Substitutions in a minibinder against a Chloroflexota thioesterase

Target, a thioesterase from a Chloroflexota bacterium: MAKPLDPGMSVEETIETRPGMGVKHVGPVEMLSTPSMIGMMEGVCLKVLQQSLEGSITSVGYHVDVKHLAPHPVGKPVRVKSTFVNSDGRRYTFQVQAYSGEVKIGEGTHTRVAVDPSKFRQRPPGS

Starting binder: SEYVYFIAKDKDGDFYVMRYDIDDEELTIEAKKSSLEEAKEFIKDNFNYVYNHNEIFSLEKLLGI

Backbone model:
Amino acid sequence: MAKPLDPGMSVEETIETRPGMGVKHVGPVEMLSTPSMIGMMEGVCLKVLQQSLEGSITSVGYHVDVKHLAPHPVGKPVRVKSTFVNSDGRRYTFQVQAYSGEVKIGEGTHTRVAVDPSKFRQRPPGS
Amino acid sequence: SEYVYFIAKDKDGDFYVMRYDIDDEELTIEAKKSSLEEAKEFIKDNFNYVYNHNEIFSLEKLLGI
Repeated sequence: MAKPLDPGMSVEETIETRPGMGVKHVGPVEMLSTPSMIGMMEGVCLKVLQQSLEGSITSVGYHVDVKHLAPHPVGKPVRVKSTFVNSDGRRYTFQVQAYSGEVKIGEGTHTRVAVDPSKFRQRPPGS
Repeated sequence: SEYVYFIAKDKDGDFYVMRYDIDDEELTIEAKKSSLEEAKEFIKDNFNYVYNHNEIFSLEKLLGI
């Protein structure tokens, strides 16, 4: 049963980081990469939205506007907060933040598009 | 129409370029590829589409098959 999304509703998750999620451009410690941070932010938004969408409906990423503000050493957990902002019924916009302890390491917005698989156009035989 | 493109993978390891027409609310398969890299390249080469993320869906779960 789908739950309504109310503007301002937020969820925070603590996500472990593992080798391979970072880069070692300037030193021996692997530091969390921007793509990995964005992926974690997208994942939290997906989970929040999925709880509100009816069972078969999913969502895909449509837009990301995120700043990577500070480094984070891989091997330490990241806290990711997602706040639902608004929707036009097709596009769902979230504010996102990521933290290393008390330090904000990233922030911005993410928009997802709800996709209804029942709208799949089947191919005729022999197509 | 405005589109979003994404990639699904089936149990056999094949990759499908999916397109969702946001305005018409229609989902289609645009291509089947044997690797993720080929699917990404197909999107870039054929649709001038630049949203770059690593979300990969299960085809069976997505379509209920």

All structures and binding outcomes here are predictions, with no experimental affinity data behind them.

1. Is any binding benefit expected from V4M? Prediction: none, it is a liability. In the binder's first strand, Met4 rests against target Val60, Tyr62 and Val113, just as Val4 does. Target Arg90 switches its salt bridge from binder Glu25 to Asp23. The contacts leave the loss unexplained, though compact valine may fit this patch better. The starting design remains the running best.

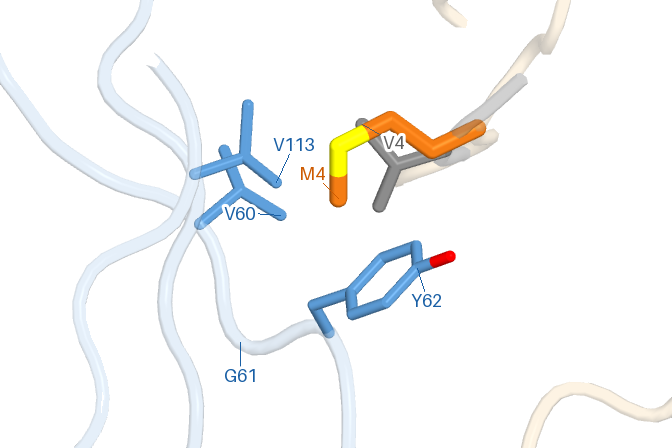
V4M beside target Val60, Tyr62 and Val113, with the old side chain gray, the new one orange and the target's residues blue. Here and below, any dashes link polar atoms that lie close in one sampled model; a bond that most other predictions lack is treated as absent in the text.

2. Does I22Y make the binder bind better? Prediction: no, binding stays about the same. Binder loop residue Ile22 touches target Tyr62, Arg90 and Val113. Tyrosine keeps only Arg90 and adds a hydrogen bond to the target's Ala114 backbone. Binder Glu2 and Val4 lose Tyr62, while Tyr20 reaches target Asp116 and Lys119. Gains may offset losses, and Ile22 stays.

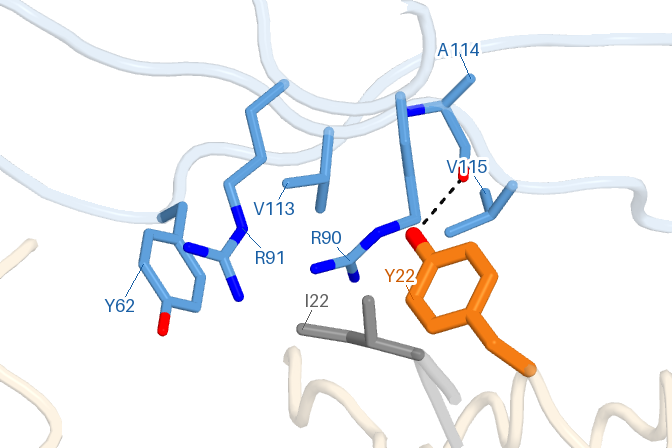
I22Y with target Tyr62, Arg90, Val113 and Ala114.

3. Does F57H weaken the interaction? Prediction: no, it is essentially unaffected. Either ring at this binder loop position lies against target Val60, which suggests that the contact tolerates some polarity. The mutant is not kept.

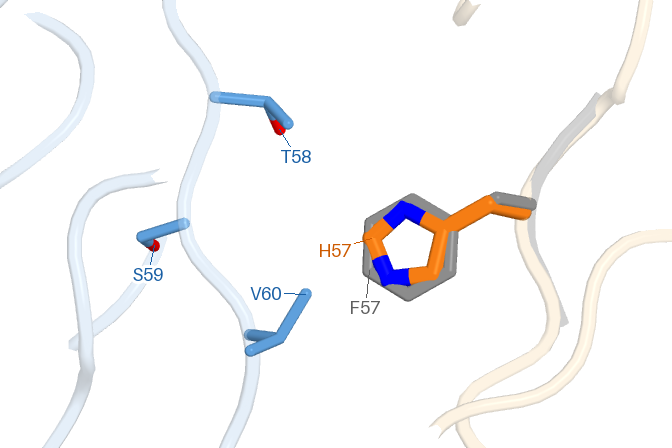
F57H with target Thr58, Ser59 and Val60.

4. Is the E2F, H53S mutant an upgrade or a downgrade? Prediction: an upgrade. Both positions are in binder loops. Glu2's hydrogen bond to target Tyr62 and salt bridge to Arg91 disappear, and Phe2 finds no stable partner in this model. Ser53 hydrogen-bonds to target Glu42, which histidine only grazes. Alongside it, binder Asn52 bonds to the backbone of target Val64, and binder Asn54 meets Pro35. A small hydroxyl side chain may help the loop settle, but neither substitution can be credited alone. This becomes the running best.

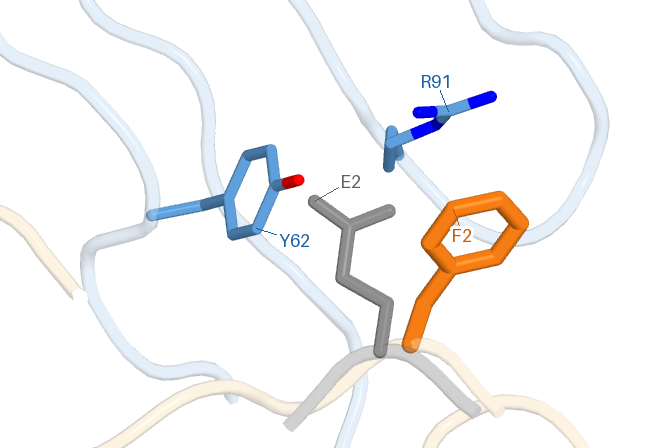
E2F with target Tyr62 and Arg91.

5. After N54F, does binding go down? Prediction: no, it goes up instead. Binder loop residue Asn54 touches target Pro35 and bonds through its backbone to Glu42. Phenylalanine keeps both and also reaches Ile38. The ring probably covers this nonpolar helical surface better than a small amide can. This mutant is the new running best.

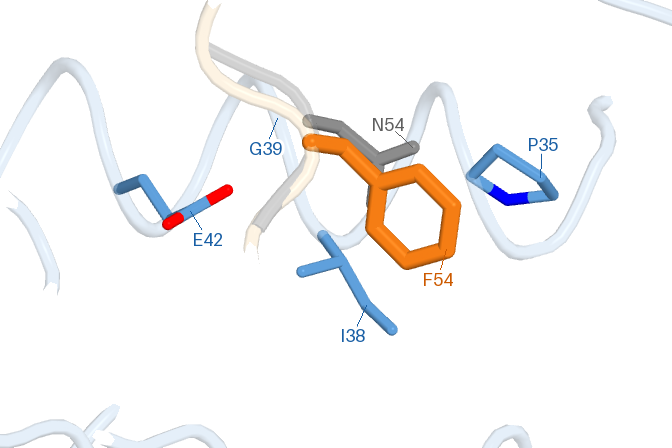
N54F with target Pro35, Ile38, Gly39 and Glu42.

6. Is the S53Y mutant the better binder? Prediction: no, it is far worse. The binder loop loses Ser53's hydrogen bond to target Glu42, and Tyr53 makes no lasting contact. Binder Leu62 also leaves target Pro117. Tyrosine has a hydroxyl too, but its long ring probably cannot place it where serine does. Ser53 stays.

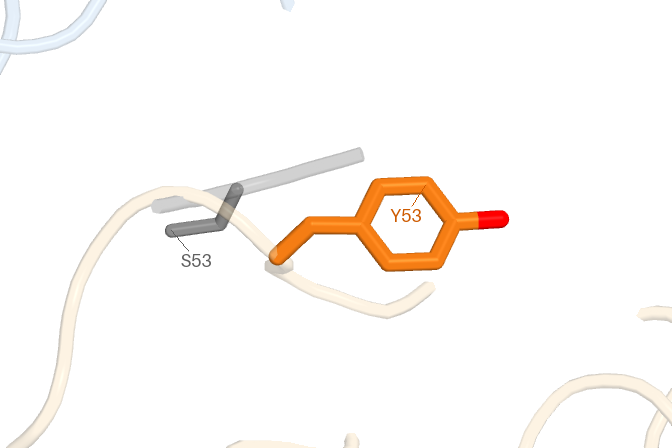
S53Y, with the old binder laid onto the new pose and no target residue close enough to draw.

7. Is any benefit expected from Y20W with L62W? Prediction: no benefit, no harm. In the binder's second strand, Trp20 keeps tyrosine's contact with target Val115, adds Asp116 and Lys119, and bonds to the Ala114 backbone. In its second helix, Trp62 extends leucine's contact with target Pro117 to Thr58, Val60 and Val115. However, binder Val4 loses Val60, so the large rings may partly displace existing packing. Neither is kept.

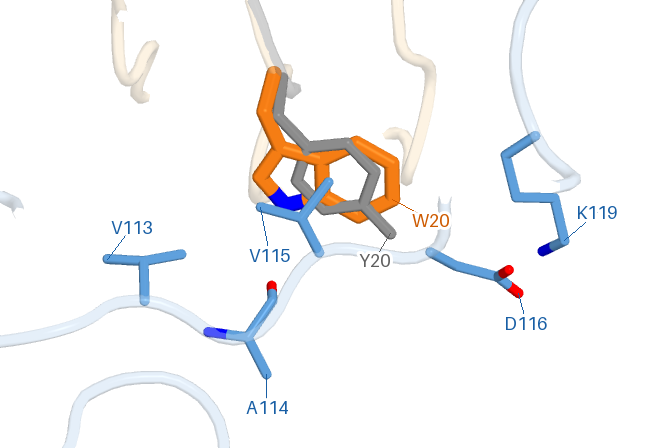
Y20W with target Ala114, Val115, Asp116 and Lys119.

8. Do Y20H and F54L together improve binding? Prediction: no, the mutant binds far worse. Binder strand residue His20 still touches target Val115, and loop residue Leu54 keeps Pro35, Ile38 and the backbone bond to Glu42. Unchanged partners cannot explain the drop. The smaller side chains may bury less surface, but their effects cannot be separated. Both are discarded.

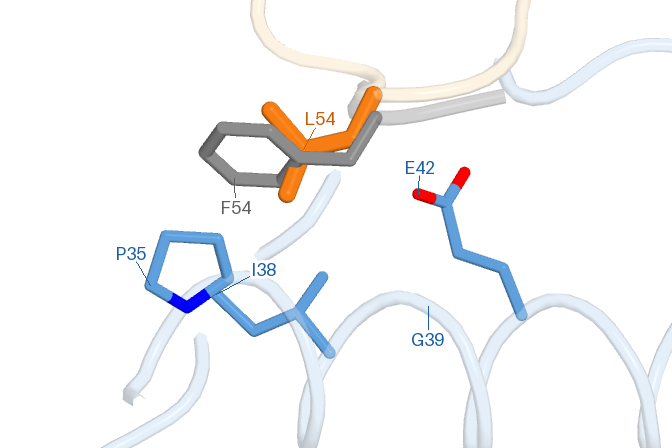
F54L with target Pro35, Ile38 and Glu42.

9. Do I29V and E55Q weaken the interaction? Prediction: yes, greatly. In the binder's third strand, the shorter Val29 no longer reaches target Phe120. Binder loop residue Glu55 forms a salt bridge with target Arg112 and hydrogen-bonds to Glu42 and the Gly61 backbone, whereas neutral glutamine has only a hydrogen bond to Arg112. Binder Asn52 also releases target Val64. Either substitution could be responsible, and neither is kept.

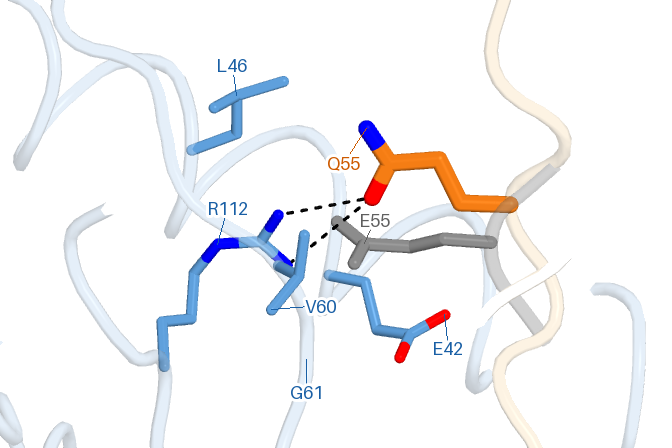
E55Q with target Glu42, Gly61 and Arg112.

10. Is E55K an upgrade or a downgrade? Prediction: a large downgrade. Binder Glu55 sits near target Glu42, so a positive charge might look attractive. Yet Lys55 touches only target Leu46, abandoning Arg112, Gly61 and Glu42, and binder Asn52 again loses Val64. Pairing with Arg112 appears to matter more than relieving the repulsion between glutamates. Glu55 stays.

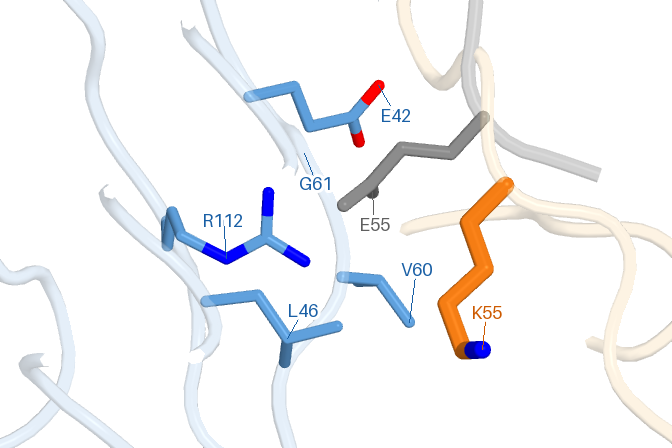
E55K with target Glu42, Leu46, Gly61 and Arg112.

11. After S53Y and E55D, does binding go down? Prediction: yes, steeply. In the binder loop, Tyr53 again lacks serine's bond to target Glu42. Asp55 preserves the salt bridge to target Arg112 but loses the hydrogen bonds to Gly61 and Glu42, perhaps because it is shorter. S53Y alone already brings a large predicted loss, so aspartate's own cost is unknown. Both are discarded.

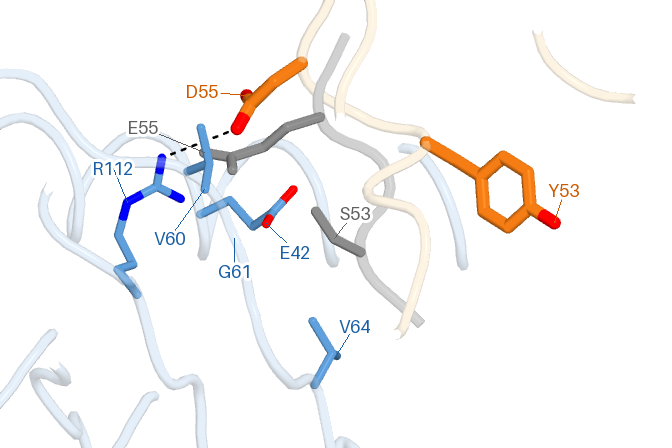
E55D and S53Y with target Glu42, Gly61, Val64 and Arg112.

12. Is the F2Y, F57H mutant the better binder? Prediction: no, it is far worse. In the running best, binder loop residue Phe2 now lies against target Tyr62, Arg90 and Arg91, but Tyr2 holds none of them. Binder His57 retains target Val60. F57H is neutral in the starting design, which casts suspicion on tyrosine's added hydroxyl, although the backgrounds differ. Neither is kept.

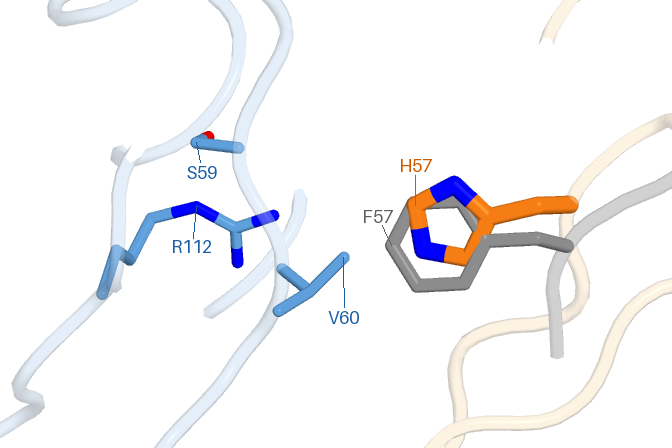
F57H with target Ser59, Val60 and Arg112.

13. Is any benefit expected from N52Q? Prediction: none, it is a liability. Both amides at this binder loop position touch target Val64 and hydrogen-bond to its backbone. The contacts offer no explanation, though glutamine's extra flexibility may make the same bond costlier to form. Asn52 stays.

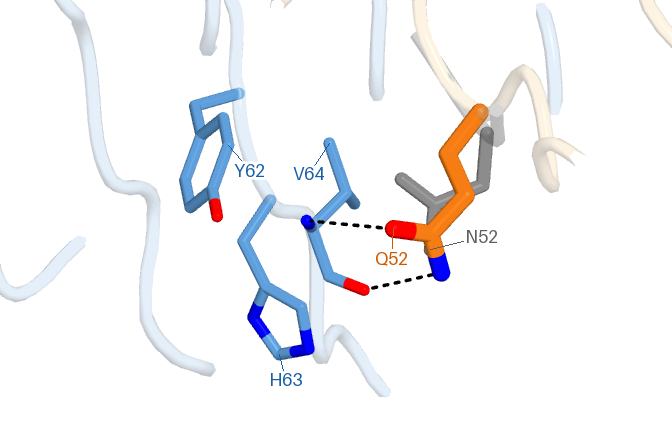
N52Q with target Tyr62, His63 and Val64.

14. Does Y5K improve binding? Prediction: no, the mutant binds worse. Tyr5, in the binder's first strand, only brushes target Gly61, and lysine has no steady partner. The salt bridge between binder Glu30 and target Arg123 also disappears. The effect may be indirect, with the ring supporting the binder's fold. Tyr5 stays.

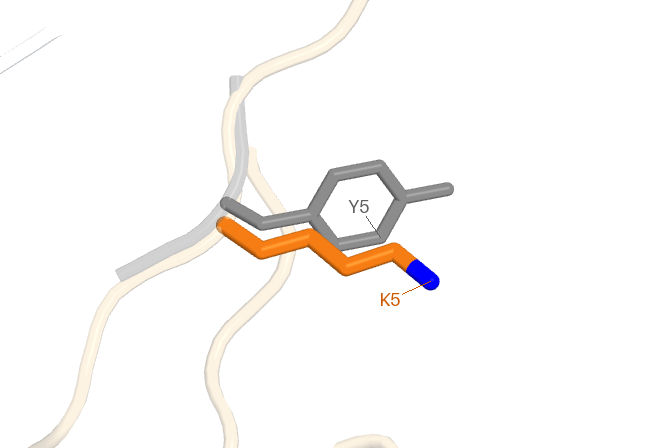
Y5K, with no target residue close enough to draw.

15. Do E26W and Y49F weaken the interaction? Prediction: yes, greatly. In the binder's third strand, Trp26 touches target Arg121 as glutamate does, and loop residue 49 stays at the fringe of target Tyr62. Elsewhere, binder Asn52 loses target Val64 and binder Phe54 loses Ile38. Removing a negative charge near arginine, or a hydroxyl that supports the loop, could each matter. Both are discarded.

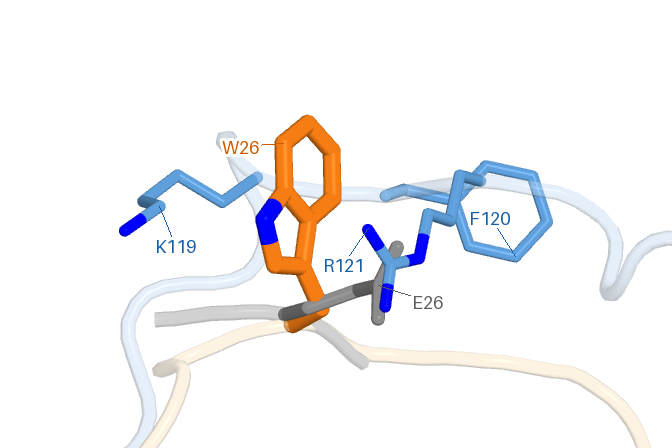
E26W with target Lys119, Phe120 and Arg121.

16. Is the D14N, F54N mutant an upgrade or a downgrade? Prediction: a large downgrade. Position 14, in the binder's second strand, makes no regular target contact in either form. The restored loop residue Asn54 loses target Pro35, Ile38 and Glu42, and binder Asn52 leaves Val64. This fits the earlier predicted gain from Phe54, though D14N may contribute. Neither is kept.

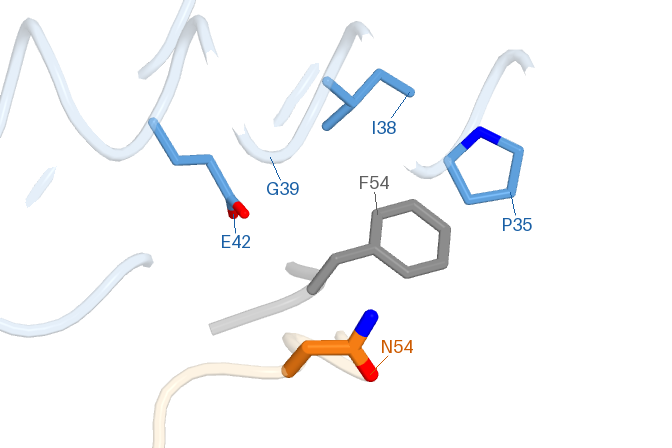
F54N with target Pro35, Ile38 and Glu42.

17. After E30L, does binding go down? Prediction: yes, steeply. Glu30, in the binder's third strand, forms a salt bridge with target Arg123 that leucine cannot make. Binder Leu27 also loses its backbone bond to target Lys119, and binder Ile29 leaves Phe120. The charge pair probably helps hold this target loop along the strand. Glu30 stays.

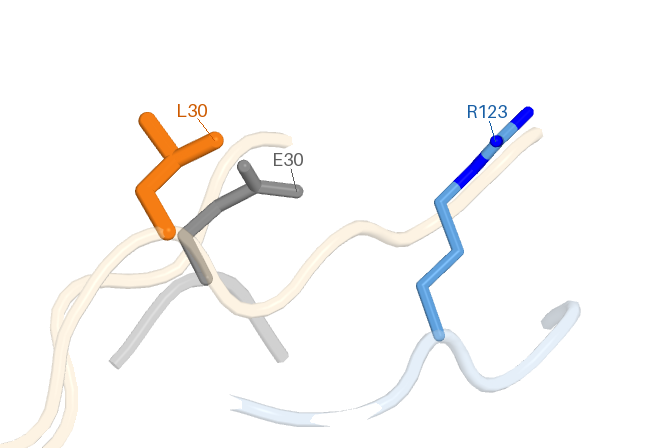
E30L with target Arg123.

18. Is the Y49A mutant the better binder? Prediction: no, it is far worse. Binder loop residue Tyr49 only skims target Tyr62, and alanine makes no persistent contact. So little direct contact cannot explain the loss, but the ring may brace the loop that follows. Tyr49 stays.

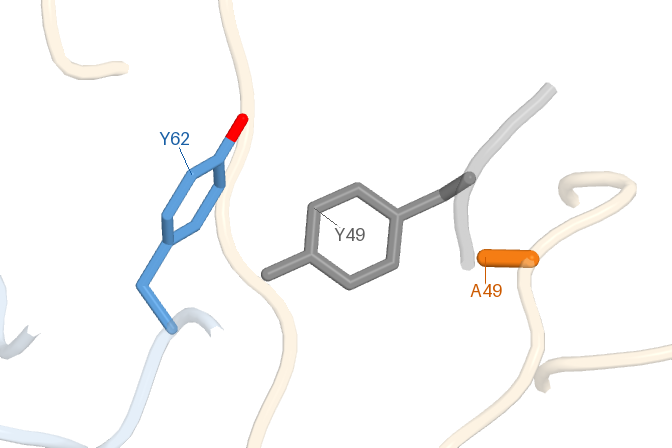
Y49A with target Tyr62.

The best design overall carries E2F, H53S and N54F and is predicted to bind better than the start: SFYVYFIAKDKDGDFYVMRYDIDDEELTIEAKKSSLEEAKEFIKDNFNYVYNSFEIFSLEKLLGI

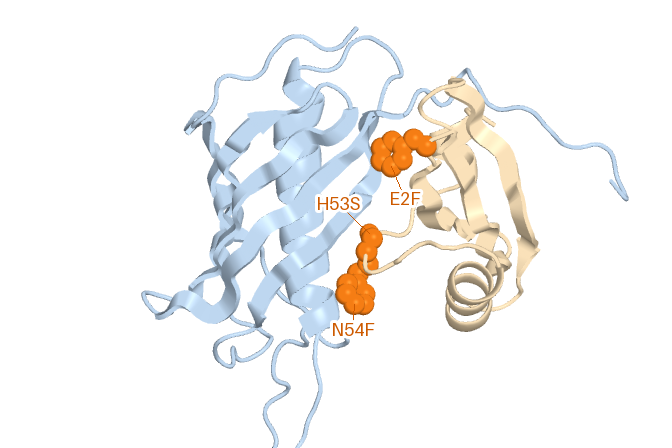
The final complex, with the target pale blue, the binder pale orange and the side chains that differ from the start as orange spheres.

The predictions favor a binder loop with closely matched side chains: a short amide at 52 for the backbone of target Val64, a small hydroxyl at 53 for Glu42, phenylalanine at 54 over Pro35 and Ile38, and glutamate at 55 for Arg112 and Gly61.

Across the target's strands, they favor valine at binder position 4 against Val60, Tyr62 and Val113, and probably phenylalanine at 2 against Tyr62, Arg90 and Arg91. Along the target's Lys119 to Arg123 loop, the modelled interface relies on backbone bonds from binder Leu27, nonpolar Leu27, Ile29 and Leu63 around Phe120, and an acid at 30 for Arg123. Binder positions 22 and 57 tolerate the alternatives tried, as do 20 and 62 for paired tryptophans, without predicted gain.

The predictions argue against lengthening binder residues 4 or 52, a bulky ring at 53, a positive charge at 55, and removing the charge at 30. They also favor keeping the rings of binder Tyr5 and Tyr49, despite their slight contact with the target.